A leucine near the end of a helix lay at the center of the site, flanked by a glutamine and a glycine, with methionine and isoleucine side chains nearby. The target was the dinitrogenase iron-molybdenum cofactor biosynthesis protein from a Candidatus Lokiarchaeota archaeon, and the binder was a 114-residue nanobody. All structures and binding effects described here were computed, not measured.

Target sequence: MRKIIAIPANGPDLSDTISEHFGHCNYYLGVQINEDQTFEKTFSIQNNGHTGCMEPVMNLINKSVTEVIVGGIGGRPYMGFIQLGIPLNQGIVGRTVRENVELFINGKLTPLKDASCGGDPTHTHN

Starting nanobody: DVQLQESGGGLVQAGGSLRLSCAASGSITLSDVAGWWRQAPGKEREFVARILGDGSTFLADSVKGRFTISIDSAENTLALQMNRLKPEDTAVYYCFAFVERWYWGQGTQVTVSS

Numbering ran sequentially along each chain, without an antibody scheme. The central leucine was target L84. In the starting model, binder residues V33, F47, R50, F96 and W102 gathered around it, and R50 also hydrogen-bonded to its backbone. The neighboring target Q83 met binder W37, W102 and W104. On another target helix, M54 lay against binder F98 and W102, M58 against V33, and I61 against L52. Each variant was made from, and compared with, the best design up to that point, called the working design.

## Variant 1: W102Y

With W102Y, predicted binding deteriorated relative to the working design. In CDR3, the tryptophan had rested against target M54, Q83 and L84 and formed a hydrogen bond to Q83. Tyrosine offered a smaller ring with a hydroxyl at its tip, but the variant could not be placed reliably on the target. Being aromatic and able to hydrogen-bond was apparently not enough here, and W102 stayed.

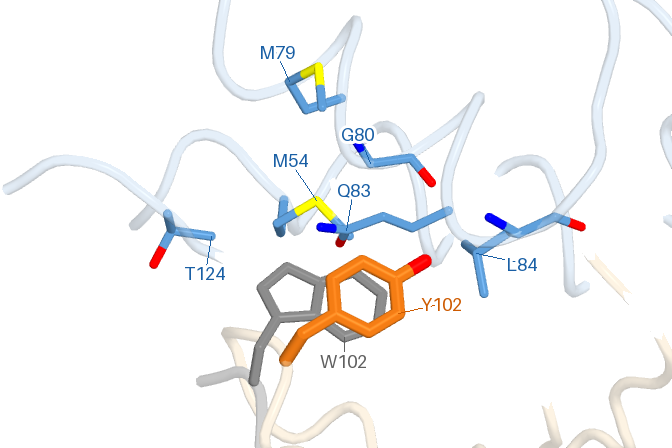
W102Y laid onto the earlier design's pose, with the old side chain gray, the new one orange, and target residues including M54, Q83 and L84 blue. In every panel, a dashed line is a polar contact in that particular model; only those that persist from model to model count as bonds in the text.

## Variant 2: L52F

The L52F replacement hurt modelled binding. Binder L52, in CDR2, had made an aliphatic contact with target I61, and no dependable pose emerged with phenylalanine. Since both side chains are hydrophobic, the larger, flatter ring may have been a poor fit against the helix. The leucine was retained.

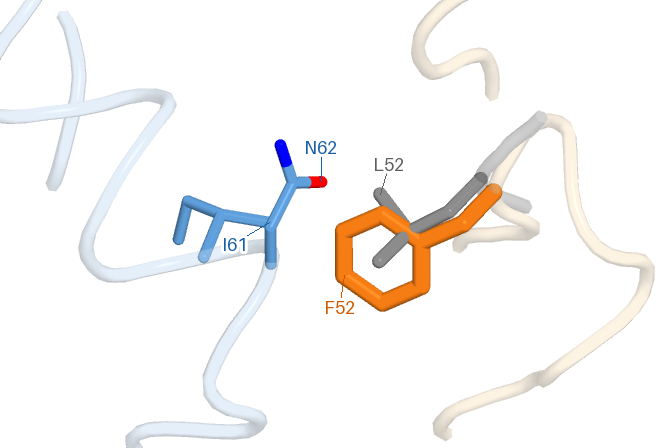
L52F beside target I61 and N62.

## Variant 3: F58T

The F58T variant was predicted to bind the target worse. Binder F58, also in CDR2, had only grazed target G85, and the threonine variant's placement was uncertain. So light a contact did not readily explain the loss, although the ring might have covered the edge of the interface or supported nearby binder residues. The replacement was dropped.

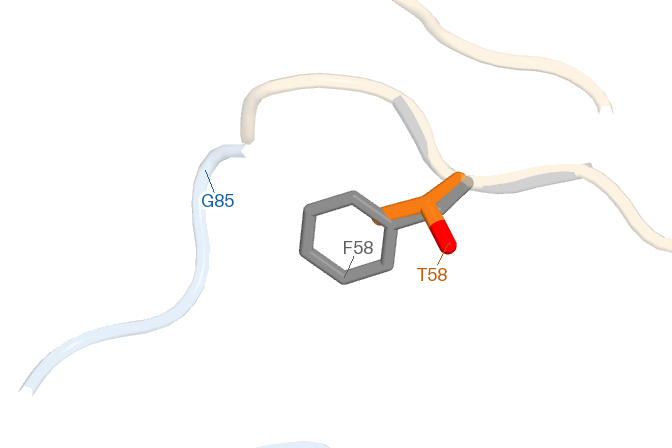
F58T laid onto the earlier design's pose, near target G85.

## Variant 4: W102L

Next came W102L, which gave a looser predicted binder than the working design. Leucine kept the position hydrophobic but had neither the tryptophan's broad face for target M54, Q83 and L84 nor its hydrogen-bond donor. No trustworthy new contacts could be assigned. Hydrophobicity alone seemed insufficient, and the working design stood.

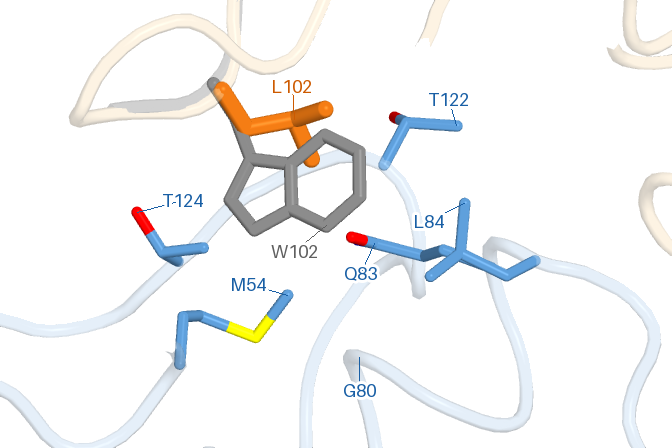
W102L superimposed on the earlier design's pose, with target M54, G80, Q83 and L84.

## Variant 5: F98I

Computed binding declined with F98I. The CDR3 phenylalanine had lain against target M54, a commonly favorable pairing of an aromatic ring with a sulfur-containing side chain. The isoleucine variant had no well-defined pose, and its shorter, branched side chain plausibly could not reproduce that pairing. F98 remained.

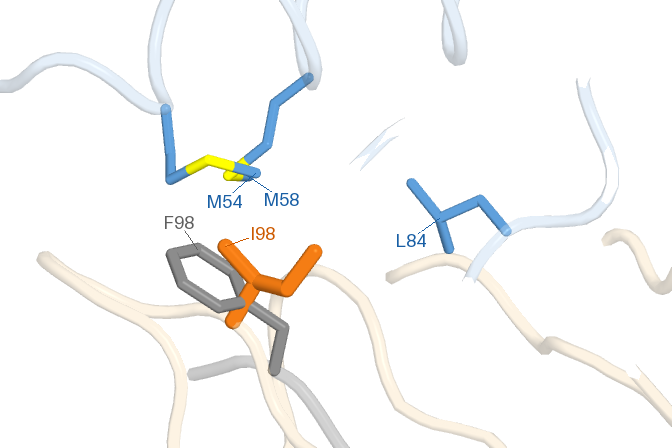
F98I with target M54, M58 and L84.

## Variant 6: W102D

The W102D replacement weakened predicted binding and was discarded. It put a short, negatively charged side chain where tryptophan had covered target M54, Q83 and L84. The resulting geometry was uncertain, but lost packing and the cost of stripping water from a carboxylate beside nonpolar residues were both reasonable explanations.

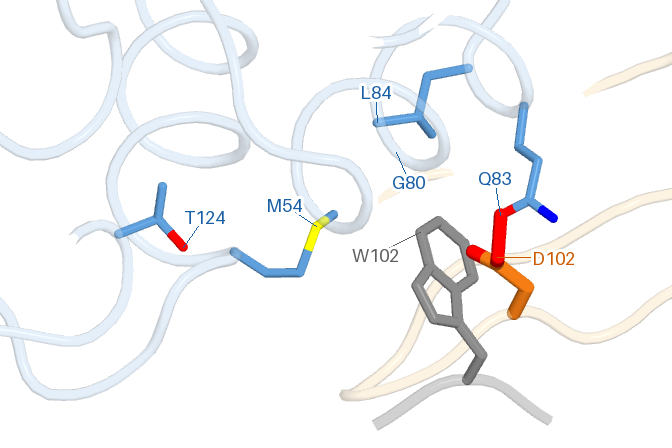
W102D among target M54, G80, Q83 and L84.

## Variant 7: W102F

The W102F variant was predicted to bind far better, and it became the working design. F102 kept the contacts with target M54, Q83 and L84 and added one with G80, while giving up the tryptophan's hydrogen bond to Q83. Elsewhere, binder W104 gained a hydrogen bond to that same glutamine, binder R50 reached target I86, and binder F58 settled against target T66.

A glycine leaves a shallow hollow on a helix, and a compact ring may have approached G80 closely enough to let the whole nanobody seat better. That reading fitted the earlier replacements: tyrosine added a hydroxyl that might not be accommodated, leucine lacked the flat face, and aspartate was short and charged. A hydrogen bond from this position was evidently dispensable in the model.

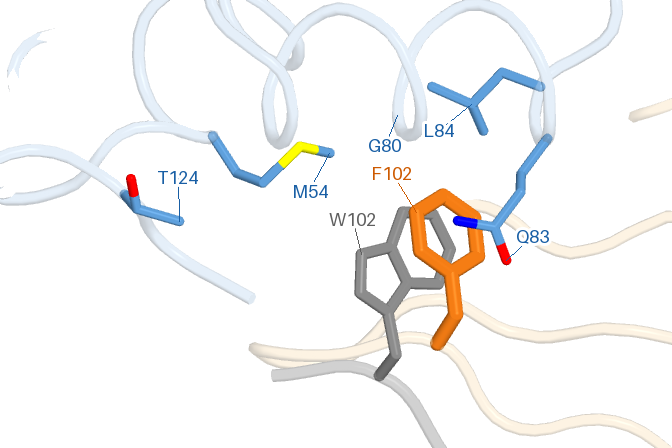
W102F with target M54, G80, Q83 and L84.

## Variant 8: F96M

Testing F96M, with F102 now in place, produced a much looser predicted binder than the working design. Binder F96, in CDR3, had pressed against the central target L84. Methionine is also nonpolar, but it yielded no reliable pose. Its flexible chain probably made a poorer wall around the leucine than the rigid ring had, and F96 was kept.

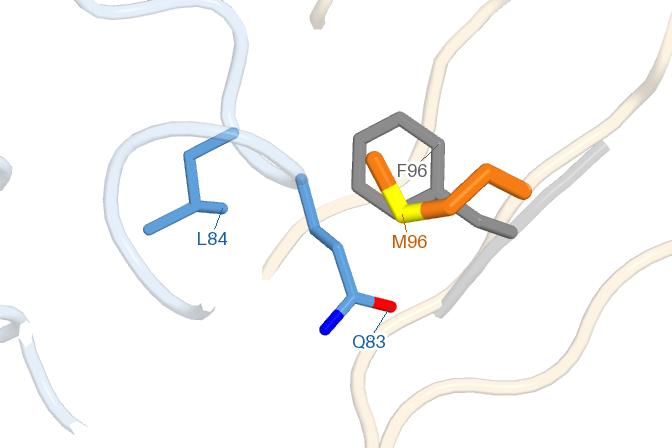
F96M next to target Q83 and L84.

## Variant 9: V33T

With V33T, modelled binding deteriorated sharply. Binder V33, in CDR1, had touched both target M58 and L84, whereas the variant could not be positioned with confidence. Threonine has nearly the shape of valine, with a hydroxyl in place of a methyl group. The loss therefore pointed to polarity being unwelcome between these hydrophobic side chains, and valine stayed.

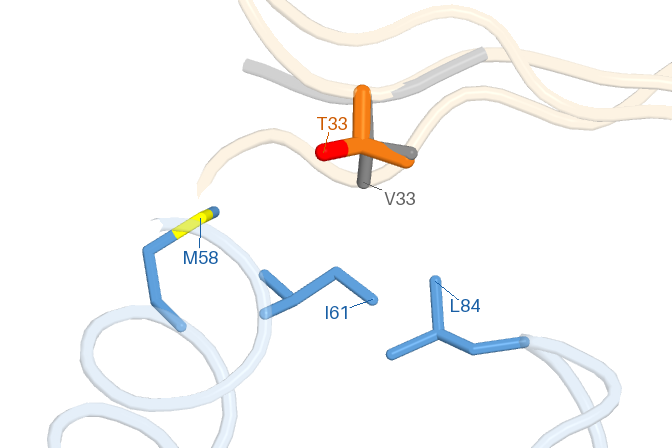
V33T with target M58, I61 and L84.

## Variant 10: F58N

The F58N replacement badly hurt predicted binding and was not retained. In the working design, binder F58 now rested on target T66; where asparagine would sit was unresolved. Together with the threonine result, this suggested that a small polar side chain could not stand in for the ring. The two losses were judged against different working designs, so they did not rank asparagine against threonine.

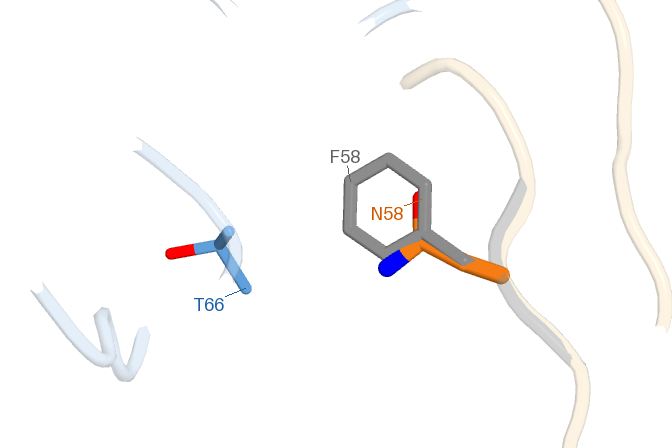
F58N laid onto the earlier design's pose, beside target T66.

## Variant 11: R50M

The R50M variant was expected to bind the target far worse. Binder R50, in CDR2, had lain along target I61 and I86 while hydrogen-bonding to the backbone of L84. Carbonyls near the end of a helix often lack partners within it, which makes them good acceptors for arginine. Methionine could offer packing but no equivalent donor, a possible reason why no convincing pose was found. R50 was kept.

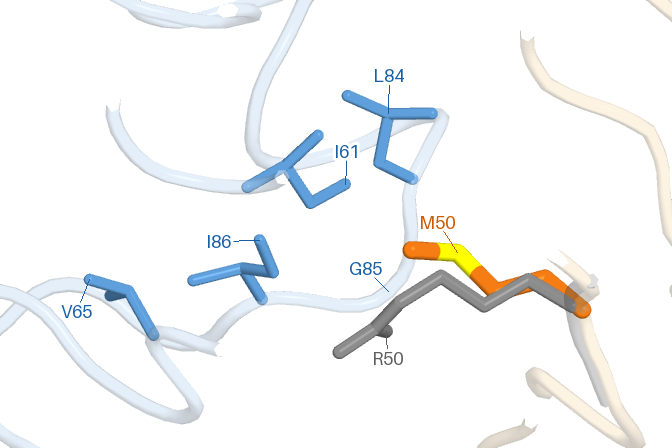
R50M superimposed on the earlier design's pose, with target I61, V65, L84, G85 and I86.

## Variant 12: R50Q

When R50Q was evaluated, the result was a much looser computed binder than the working design. Glutamine can donate hydrogen bonds, but it is shorter than arginine and uncharged, and its contacts could not be established. Taken with methionine, it suggested that lying along target I61 and I86 while reaching the L84 backbone called for arginine's length and guanidinium group together. The arginine again stayed.

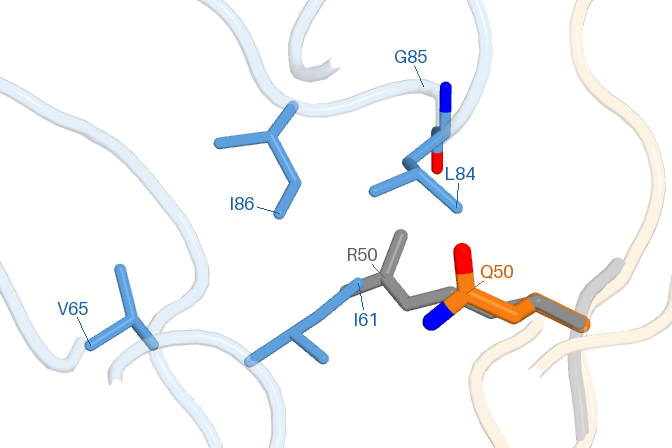
R50Q laid onto the earlier design's pose, among target I61, V65, L84, G85 and I86.

## Variant 13: F98M

Predicted binding fell steeply with F98M. In the working design, binder F98 spanned target M54 and M58, while the methionine variant had no dependable placement. As with isoleucine, a nonaromatic hydrophobic side chain did not substitute, which implied that the target methionines preferred a ring face. The replacement was set aside.

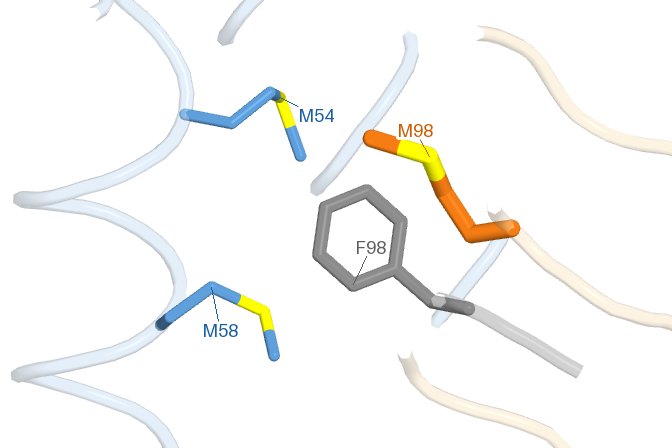
F98M beside target M54 and M58.

## Variant 14: F98Y

The F98Y replacement helped predicted binding and joined W102F in the working design. Y98 lay against target M54 and M58 just as phenylalanine had, consistent with a preference for a ring. No hydrogen bond from the hydroxyl to the target was identified, so the contacts did not explain the gain. The hydroxyl may have had better access to water here than at binder position 102, where tyrosine had fared poorly.

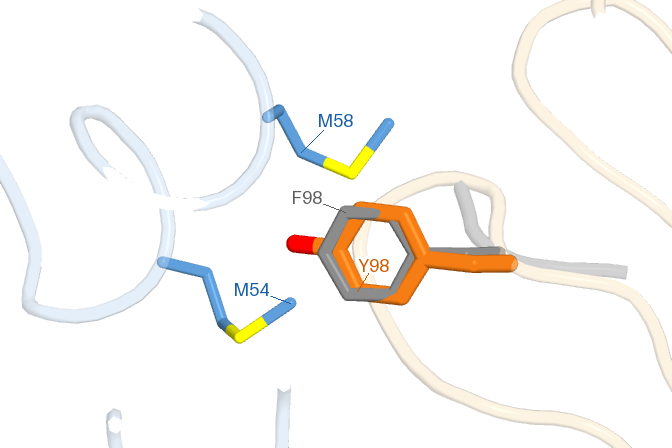
F98Y beside target M54 and M58.

## Variant 15: T57P

The T57P variant bound the target better in the prediction and was carried forward. Neither threonine nor proline at this CDR2 position made a persistent target contact, so the benefit was presumably indirect. Proline restricts the backbone and might have steadied the segment carrying binder F58, but the contacts gave no evidence for a mechanism.

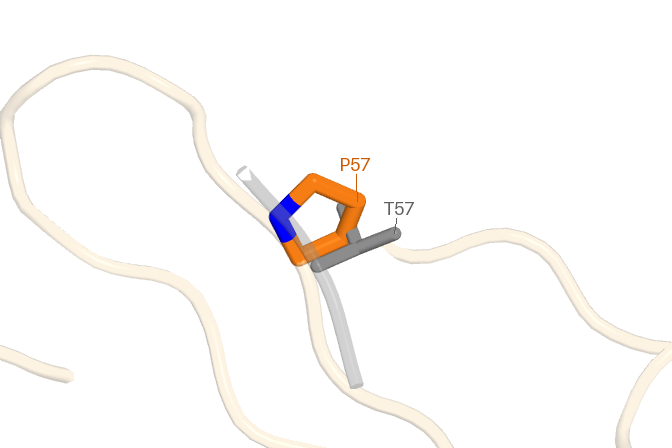
T57P, with no target residue close enough to be drawn.

## Variant 16: F58Y

Evaluating F58Y gave a binder predicted to be about as tight as the working design. Tyrosine rested on target T66 as phenylalanine had. Set beside the threonine and asparagine results, this suggested that the ring was the useful feature and that an added hydroxyl was merely tolerated. With no clear gain, F58 remained.

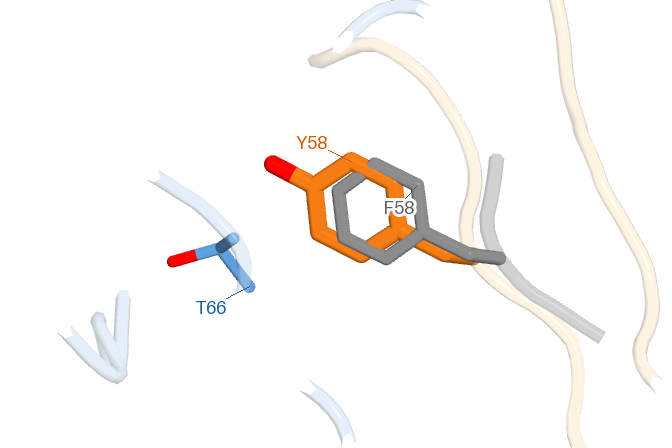
F58Y next to target T66.

## Variant 17: D32E

With D32E, modelled binding persisted essentially unchanged. Binder D32, in CDR1, only brushed target M58, and glutamate did the same. Lengthening the side chain while keeping its charge apparently mattered little at this peripheral position, and D32 was retained.

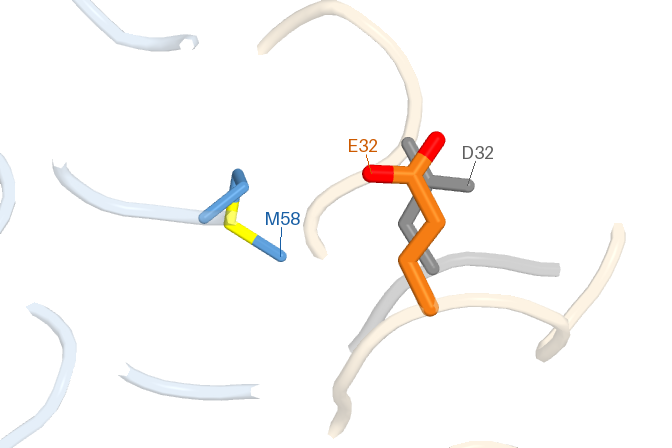
D32E near target M58.

## The resulting design

The best design overall was T57P/F98Y/W102F, which was predicted to bind far better than the starting nanobody.

Final sequence: DVQLQESGGGLVQAGGSLRLSCAASGSITLSDVAGWWRQAPGKEREFVARILGDGSPFLADSVKGRFTISIDSAENTLALQMNRLKPEDTAVYYCFAYVERFYWGQGTQVTVSS

Its interface was modelled with confidence. Binder V33, F47, F96 and F102 enclosed target L84, while Y98 covered target M54 and M58. Binder R50 lay along target I61 and I86 and hydrogen-bonded to the backbones of V65 and L84. The framework tryptophans held target Q83, with W37 bonding to its backbone and W104 supplying another hydrogen bond while also touching target P121. Around this core, binder L52 met target I61, binder F58 met target T66, and binder K64 met target M1.

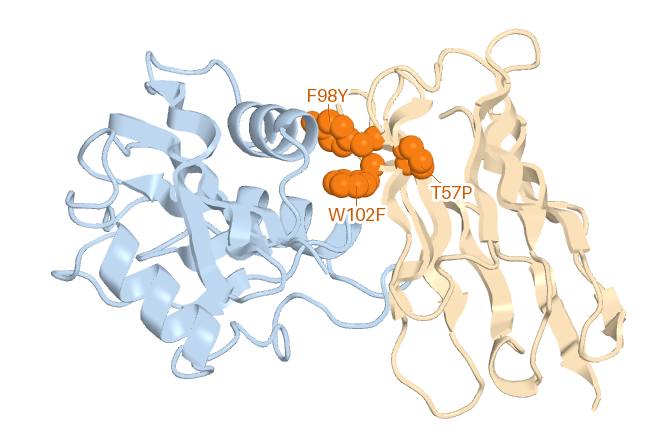
The whole final complex, with the target pale blue, the binder pale orange, and the side chains of T57P/F98Y/W102F as orange spheres.

## What the target favored

The predictions favored a closely fitted hydrophobic surface around target L84, M54 and M58, built largely from aromatic rings in CDR3. Binder position 102 did best with phenylalanine, which gave the largest gain, while tyrosine, leucine and aspartate all fell below the original tryptophan. Position 98 favored a ring, with tyrosine ahead of phenylalanine, and position 96 preferred phenylalanine to methionine.

Elsewhere on the binder, the predictions favored nonpolar valine at 33, arginine at 50 for packing and backbone hydrogen bonds, leucine at 52, proline at 57, and either phenylalanine or tyrosine at 58. Position 32 accepted either acidic residue. Framework W37, F47 and W104 contacted the target in both the starting and final models, but were never varied, so their importance remained untested.

The replacements to avoid, as computed, were aliphatic or flexible side chains in place of the CDR3 rings, polar groups at 33 or the tip of the ring at 102, small polar residues at 58, phenylalanine at 52, and shorter, neutral substitutes for R50.